Researcher: The site on this transcriptional regulator from Pseudomonadota mixes exposed aromatic and aliphatic side chains with charges of both signs, mostly on strands. How does a 94-residue minibinder cover the greasy parts without leaving those charges short of partners?

The target sequence: MAKSTINQAVRIFYDKAVLPDGGIVEMVIWQVPEPVPPTTHGLKYRLFYGKDGERIVGYDNERGKGDHRHFKSRETAYRFVSSEKLVADFLADVDKARGDA

The starting binder: GVSGLSLEELKEKLVELIKRYIREIEKFSEGEIIDFDDGLKELVGSKVFDRLYFAYISGEPPSPKTMKAFFKKLDENPDLFKEFVEFADKLLNR

Structure prediction before any mutation:
Amino acid sequence: MAKSTINQAVRIFYDKAVLPDGGIVEMVIWQVPEPVPPTTHGLKYRLFYGKDGERIVGYDNERGKGDHRHFKSRETAYRFVSSEKLVADFLADVDKARGDA
Amino acid sequence: GVSGLSLEELKEKLVELIKRYIREIEKFSEGEIIDFDDGLKELVGSKVFDRLYFAYISGEPPSPKTMKAFFKKLDENPDLFKEFVEFADKLLNR
């Protein structure tokens, strides 16, 4: 728990939107001075879509767990390529989830 | 401070600290945000964290089911709970 703070983290992308149906999309990507193990890329991120009290889509990379994707009840490893593809993949999942509603 | 608080008072304090953190997130450095989020995820798990986060950013209280799961995680992780509430109190009341 009492681990060192990543004091040189820099936010390189942020966006938040409240959708017309009350859903919330929030995306944050940080550049960090050391990769978050076990990943080898230098980003830390949290991409979130929720509605009606539930997270529906999530992309994050926790220490020890690596790049992960949450889509409804499924949780899978995510193959990270770039921040641009990360955002595109997330938004495609959001569109898919909203179309299924 | 957290000194002298009962277990139940510490639980209530942690709930308030999380609410304040999310409400006041623009006051914190990026490193502090990462540390708070990851620390809370370690304590309560990603599923409970995401449900709390969603409720608070939407301006709604978390559901009773979410709160039950949250408190269960605190009971299951007493050392992490005490460590995290001390960290959060220090951060929010600096």

Modeller: It begins with mainly helices 2 and 3 against the site. All the structures and binding effects discussed here are computed, not measured.

Researcher: Binder E30 bonds with target R11 and W30, D35 grazes target residues 4 to 6, and L80 and F84 lean on target M1. Good or bad for binding: E to Y at position 30, D to S at 35, L to A at 80 and F to M at 84?

Modeller: Bad, as predicted, with no reliable placement on the target. Losing the R11 salt bridge may matter, but the changes cannot be separated.

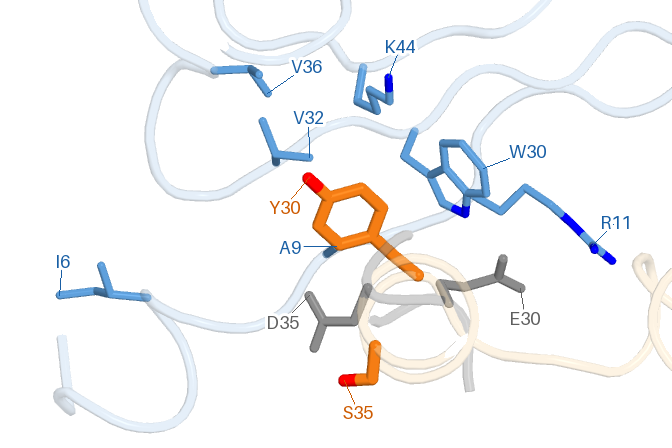
E to Y at position 30 and D to S at 35 near target I6, R11 and W30, with old side chains gray, new ones orange and target residues blue. Each close-up shows one of several predicted models, with close polar atoms joined by dashes; the text goes by what most predictions agree on, which may be fewer bonds.

Researcher: Binder D38 pairs with target K44, while F54 covers target I24, F48, G50, K51 and G53. Can you tell me whether D to L at position 38 with F to I at 54 damages the interface?

Modeller: Yes, predicted binding suffers, and the new contacts are uncertain. Leucine cannot form a salt bridge, and branched isoleucine may fit over the glycines less well than a flat ring.

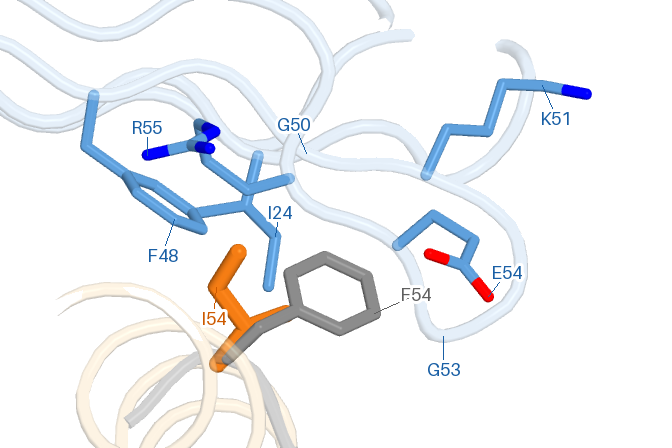
F to I at position 54, laid onto the earlier pose, near target I24, F48 and G53.

Researcher: Is D to N at position 35, at the interface's edge, with D to E at 38, opposite target K44, deleterious to binding?

Modeller: Yes, it is predicted to be deleterious, and no dependable arrangement emerges. Position 38 keeps its charge, so its extra length or the charge lost at 35 could be responsible.

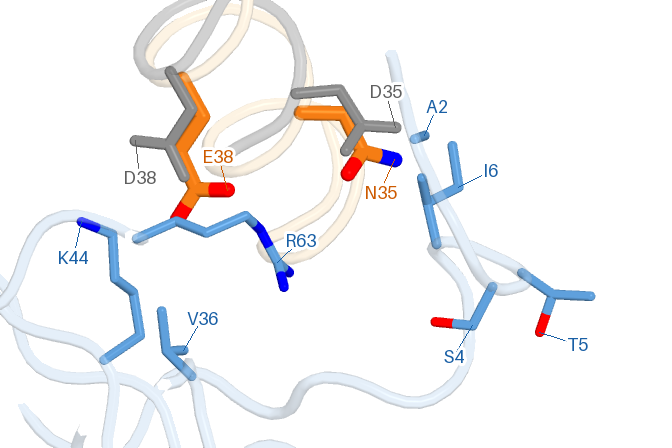
D to E at position 38 and D to N at 35 near target T5, I6 and K44.

Researcher: Binder D50, on helix 3, lies against target R55 in a salt bridge. Good or bad: D to E at position 50?

Modeller: Bad in the prediction, which leaves the docking unresolved. Only a methylene is added, suggesting that reach matters here as well as charge.

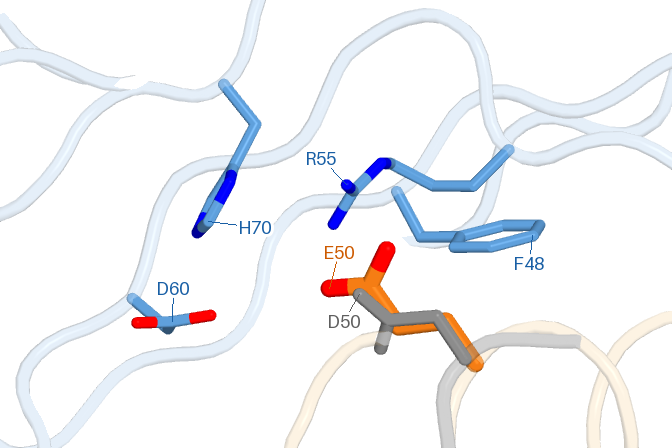
D to E at position 50, laid onto the earlier pose, near target F48 and R55.

Researcher: Binder I57, further along helix 3, rests on target I24. Does I to N at position 57 damage the interface?

Modeller: No, binding is expected to hold. Asparagine hydrogen-bonds to target K16, perhaps offsetting the lost packing. The starting design remains the current lead.

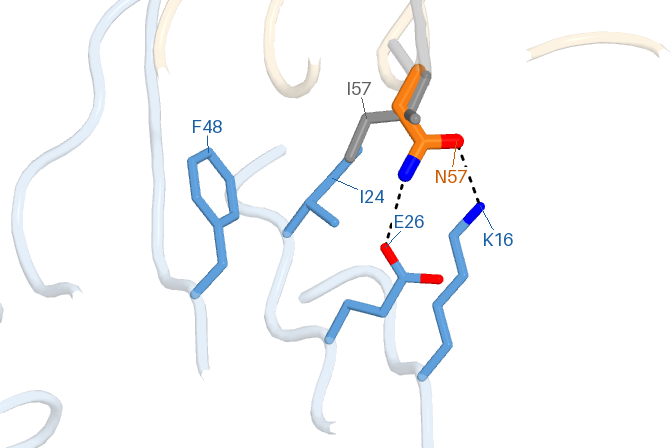
I to N at position 57 near target K16 and I24.

Researcher: Binder I33 touches target W30, and D50 pairs with target R55. Is I to L at position 33 with D to L at 50 deleterious?

Modeller: Yes, modelled binding worsens, without trustworthy contacts. Both glutamate and leucine at 50 could disturb a pairing suited to aspartate, though position 33 may contribute here.

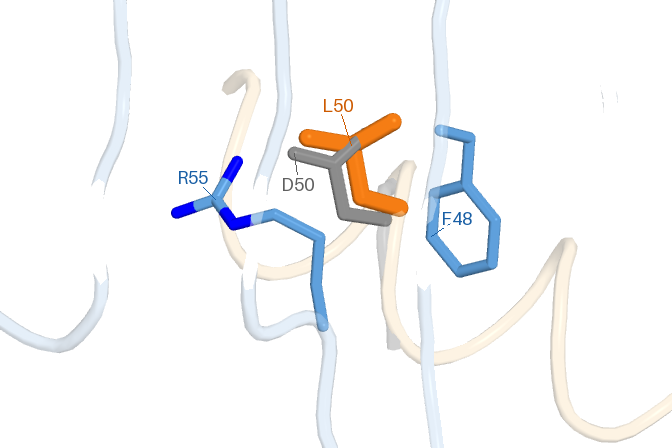
D to L at position 50, laid onto the earlier pose, near target F48 and R55.

Researcher: Binder E30 and D38 bridge to target R11 and K44 respectively. Good or bad: E to M at position 30 with D to Y at 38?

Modeller: Bad, by the prediction, and the binder's position is uncertain. Helix 2 gives up acids facing basic residues, a plausible cause.

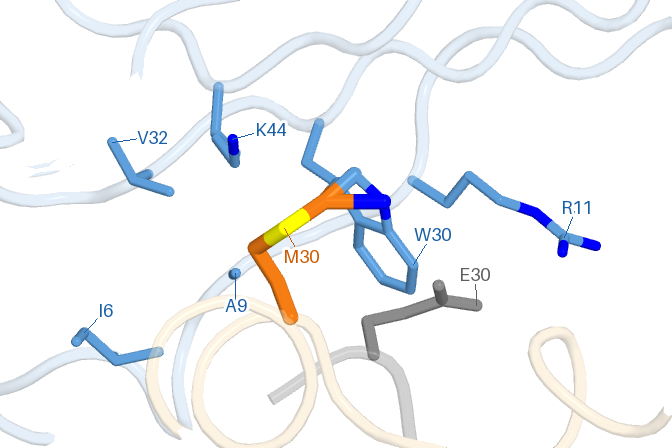
E to M at position 30 near target A9, R11 and W30.

Researcher: Can you tell me whether D to Y at position 38 alone, replacing the partner of target K44, damages the interface?

Modeller: Yes, binding is expected to suffer even with binder E30 intact. The tyrosine's contacts are unclear, but the lysine probably prefers a compact acid to a bulky neutral ring.

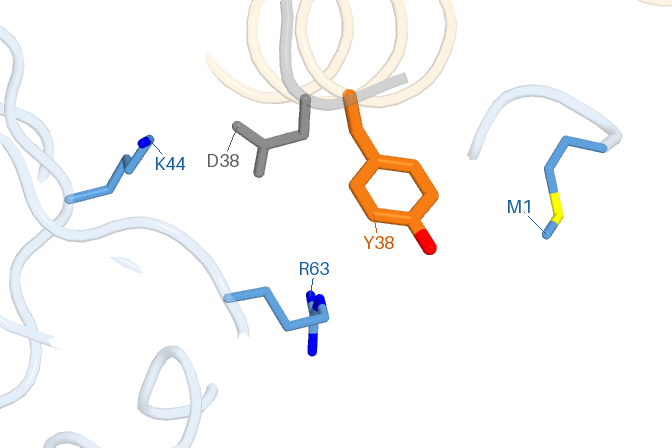
D to Y at position 38 near target K44 and R63.

Researcher: Binder S3, in a loop, and F71, on helix 4, have no consistent target contact. Is S to E at position 3 with F to L at 71 deleterious?

Modeller: No, the predicted advantage is large, and this candidate becomes the current lead. Neither new residue contacts the target steadily. Elsewhere, binder R51 settles against target E54, and the binder's I57 backbone hydrogen-bonds to target K16. Binder Y53 trades packing against target E26 for F48, while binder S46 loses its hydrogen bond to target E62. The helices may sit differently, but the changed residues' own contacts don't explain the gain.

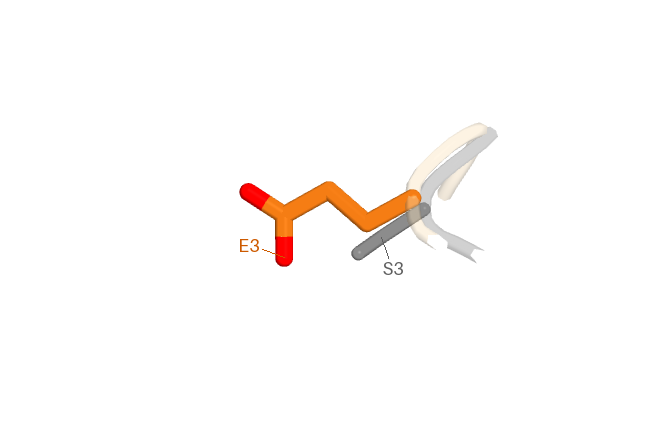
S to E at position 3, with the old binder laid onto the new pose and no target residue near enough to draw.

Researcher: Binder K41 now bridges to target D60 and E62, and Y53 meets target E26, R46 and F48. Binder F54 covers the glycine patch, and S58 skims target I24. Good or bad: K to D at position 41, Y to Q at 53, F to R at 54 and S to R at 58?

Modeller: Very bad, as computed, with no credible docking. An acid at 41 would face other acids, and aromatic packing would be lost at 53 and 54. Any of these could hurt.

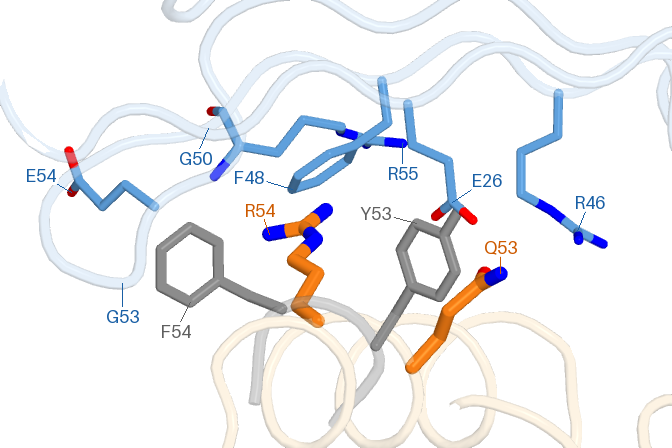
F to R at position 54 and Y to Q at 53 near target E26, R46 and F48.

Researcher: Binder D35 rests on target T5, S46 brushes target E62, and I22 and F70, on helices 1 and 4, lack steady target contact. Do I to P at position 22, D to N at 35, S to D at 46 and F to L at 70 damage the interface?

Modeller: No, they benefit predicted binding, and all enter the current lead. Binder D46 forms a salt bridge with target K65, though close to the target acids E62 and E75. Binder Y53 gains a hydrogen bond to target R46, N35 only grazes target K3, and positions 22 and 70 still lack steady contact. The new bridge may help, but no change is isolated, and proline usually strains a helix.

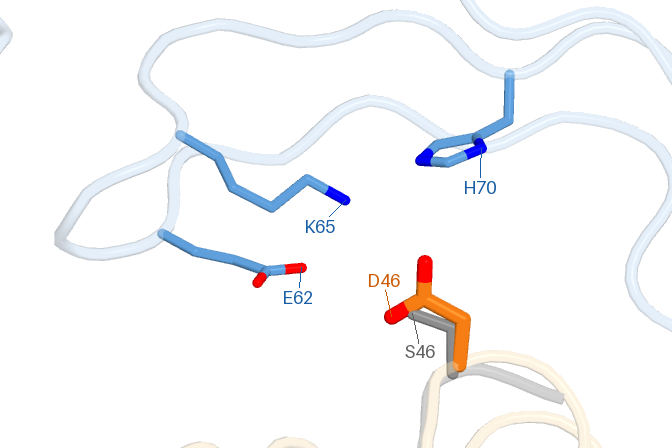
S to D at position 46 near target E62, K65 and H70.

Researcher: Binder D37, on helix 2, forms a salt bridge with target R46. Is D to F at position 37 deleterious?

Modeller: No, it is predicted to be advantageous and joins the current lead. The ring lies against target R46, which now pairs with binder D38. Binder Y53 loses its hydrogen bond to that arginine but regains packing against target E26. Arginine's flat, positive head suits an aromatic face, so it probably gains a packing partner while a neighbouring acid satisfies its charge.

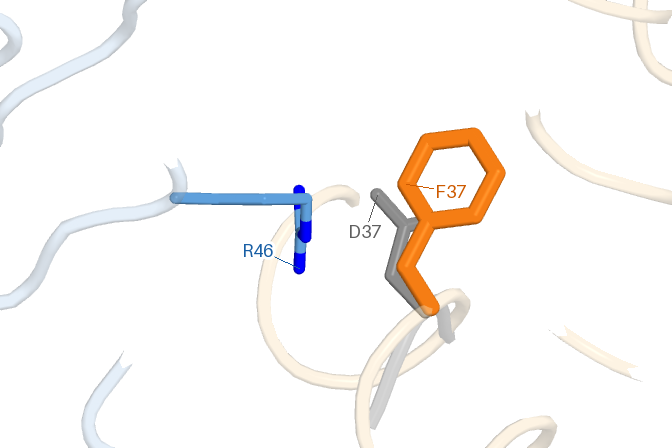
D to F at position 37 beside target R46.

Researcher: Binder I34 nestles against target I6, W30 and K44, and N35 skims target I6 and N7. Binder D38 pairs with target K44 and R46, and F54 still covers the glycine patch. Good or bad: I to D at position 34, N to L at 35, D to E at 38 and F to H at 54?

Modeller: Bad by a wide predicted margin, with no reliable geometry. Polar replacements at 34 and 54 may weaken hydrophobic packing, and the longer acid may misalign at 38.

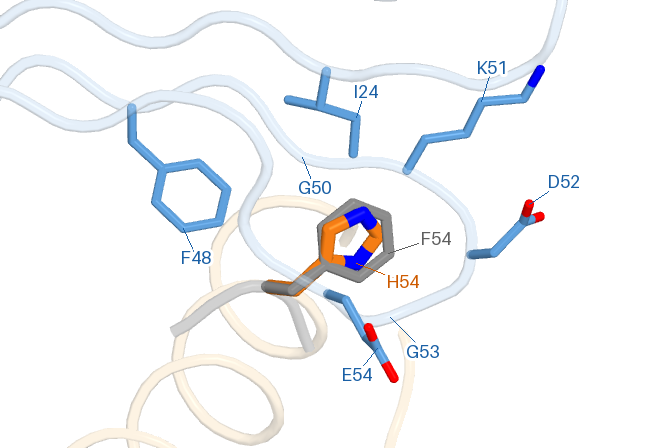
F to H at position 54 near target I24, F48 and G53.

Researcher: At those same contacts, by target W30 and the glycine patch, does I to Y at position 34 with F to Y at 54 damage the interface?

Modeller: Yes, predicted binding suffers greatly. Binder Y34 keeps target W30 and K44 but loses I6. Binder Y54 hydrogen-bonds to the target's D52 backbone but loses target I24. Packing also disappears between binder E30 and target A9 and W30, and between binder F37 and target R46. The larger side chains may unseat helix 2, at a cost the new bond cannot repay.

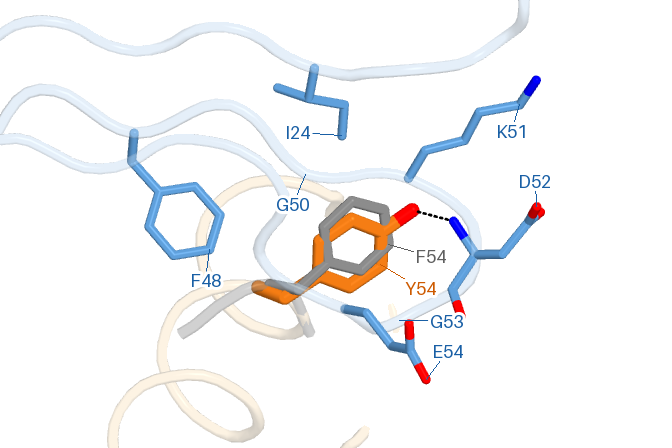
F to Y at position 54 near target I24, F48 and D52.

Researcher: Binder E30 touches target A9 and bonds with R11 and W30, while binder F37 lies on target R46. Is E to P at position 30 with F to I at 37 deleterious?

Modeller: Yes, strongly so in the prediction. Proline touches target A9, V10 and W30 without the polar bonds, and isoleucine finds no steady contact. Binder F49 now meets target R46, but binder K41 brings a like charge near that arginine, and binder Y53 and I57 lose packing against target E26. The missing acid and ring could both contribute.

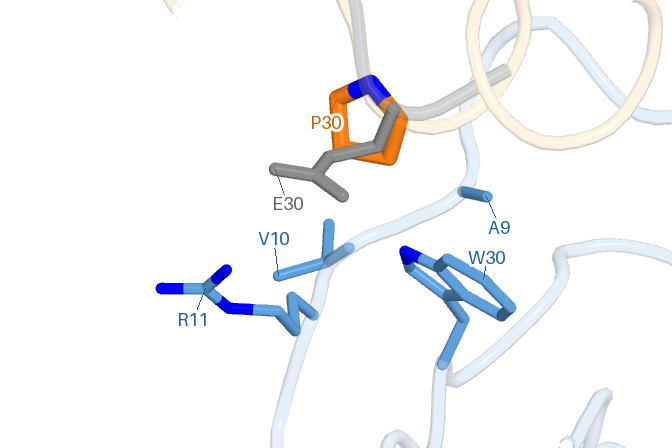
E to P at position 30 near target A9, V10, R11 and W30.

Researcher: Good or bad: E to L at position 30 with F to Q at 37, again replacing the partners of target R11, W30 and R46?

Modeller: Very bad, as modelled. Leucine rests against target R11 and W30, and glutamine hydrogen-bonds to target R46. Touching the same residues is apparently insufficient when the acid's bonds and the ring's packing are both gone.

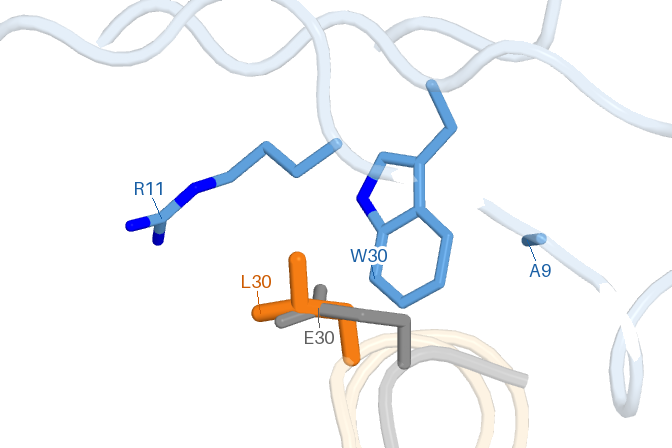
E to L at position 30 near target A9, R11 and W30.

Researcher: Which candidate is best overall?

Modeller: The current lead, predicted to bind far better than the start, with a confidently modelled interface. It carries S to E at position 3, I to P at 22, D to N at 35, D to F at 37, S to D at 46, and F to L at both 70 and 71.

Its sequence: GVEGLSLEELKEKLVELIKRYPREIEKFSEGEIINFFDGLKELVGDKVFDRLYFAYISGEPPSPKTMKALLKKLDENPDLFKEFVEFADKLLNR

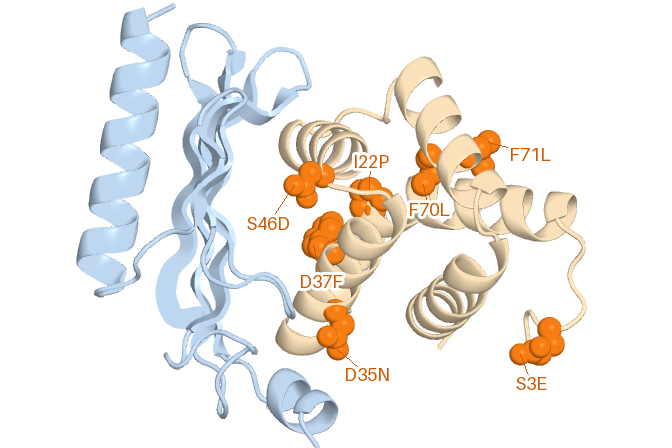
The whole final complex, with the target pale blue, the binder pale orange and side chains that differ from the start as orange spheres.

Researcher: What does this target want from a binder?

Modeller: The predictions favor closely fitted hydrophobic contacts bordered by matched charges. On helix 2, that means glutamate at 30 for target R11 and W30, isoleucine at 34 for target I6 and W30, and phenylalanine at 37 against target R46. Aspartate at 38 serves target K44 and R46, and lysine at 41 serves target D60 and E62.

On helix 3, they favor aspartate at 50 for target R55, tyrosine at 53 for target E26 and F48, and phenylalanine at 54 over target I24, F48 and the glycines. Binder D46 and R51 add bridges to target K65 and E54, while position 57 accepts isoleucine or asparagine.

They argue against lengthening the acid at 50 or putting a bulky neutral residue at 38. Replacing binder E30, I34 or F54 also looks risky, although those positions only change alongside others. Positions outside the interface deserve attention too, since changes there bring a large predicted gain.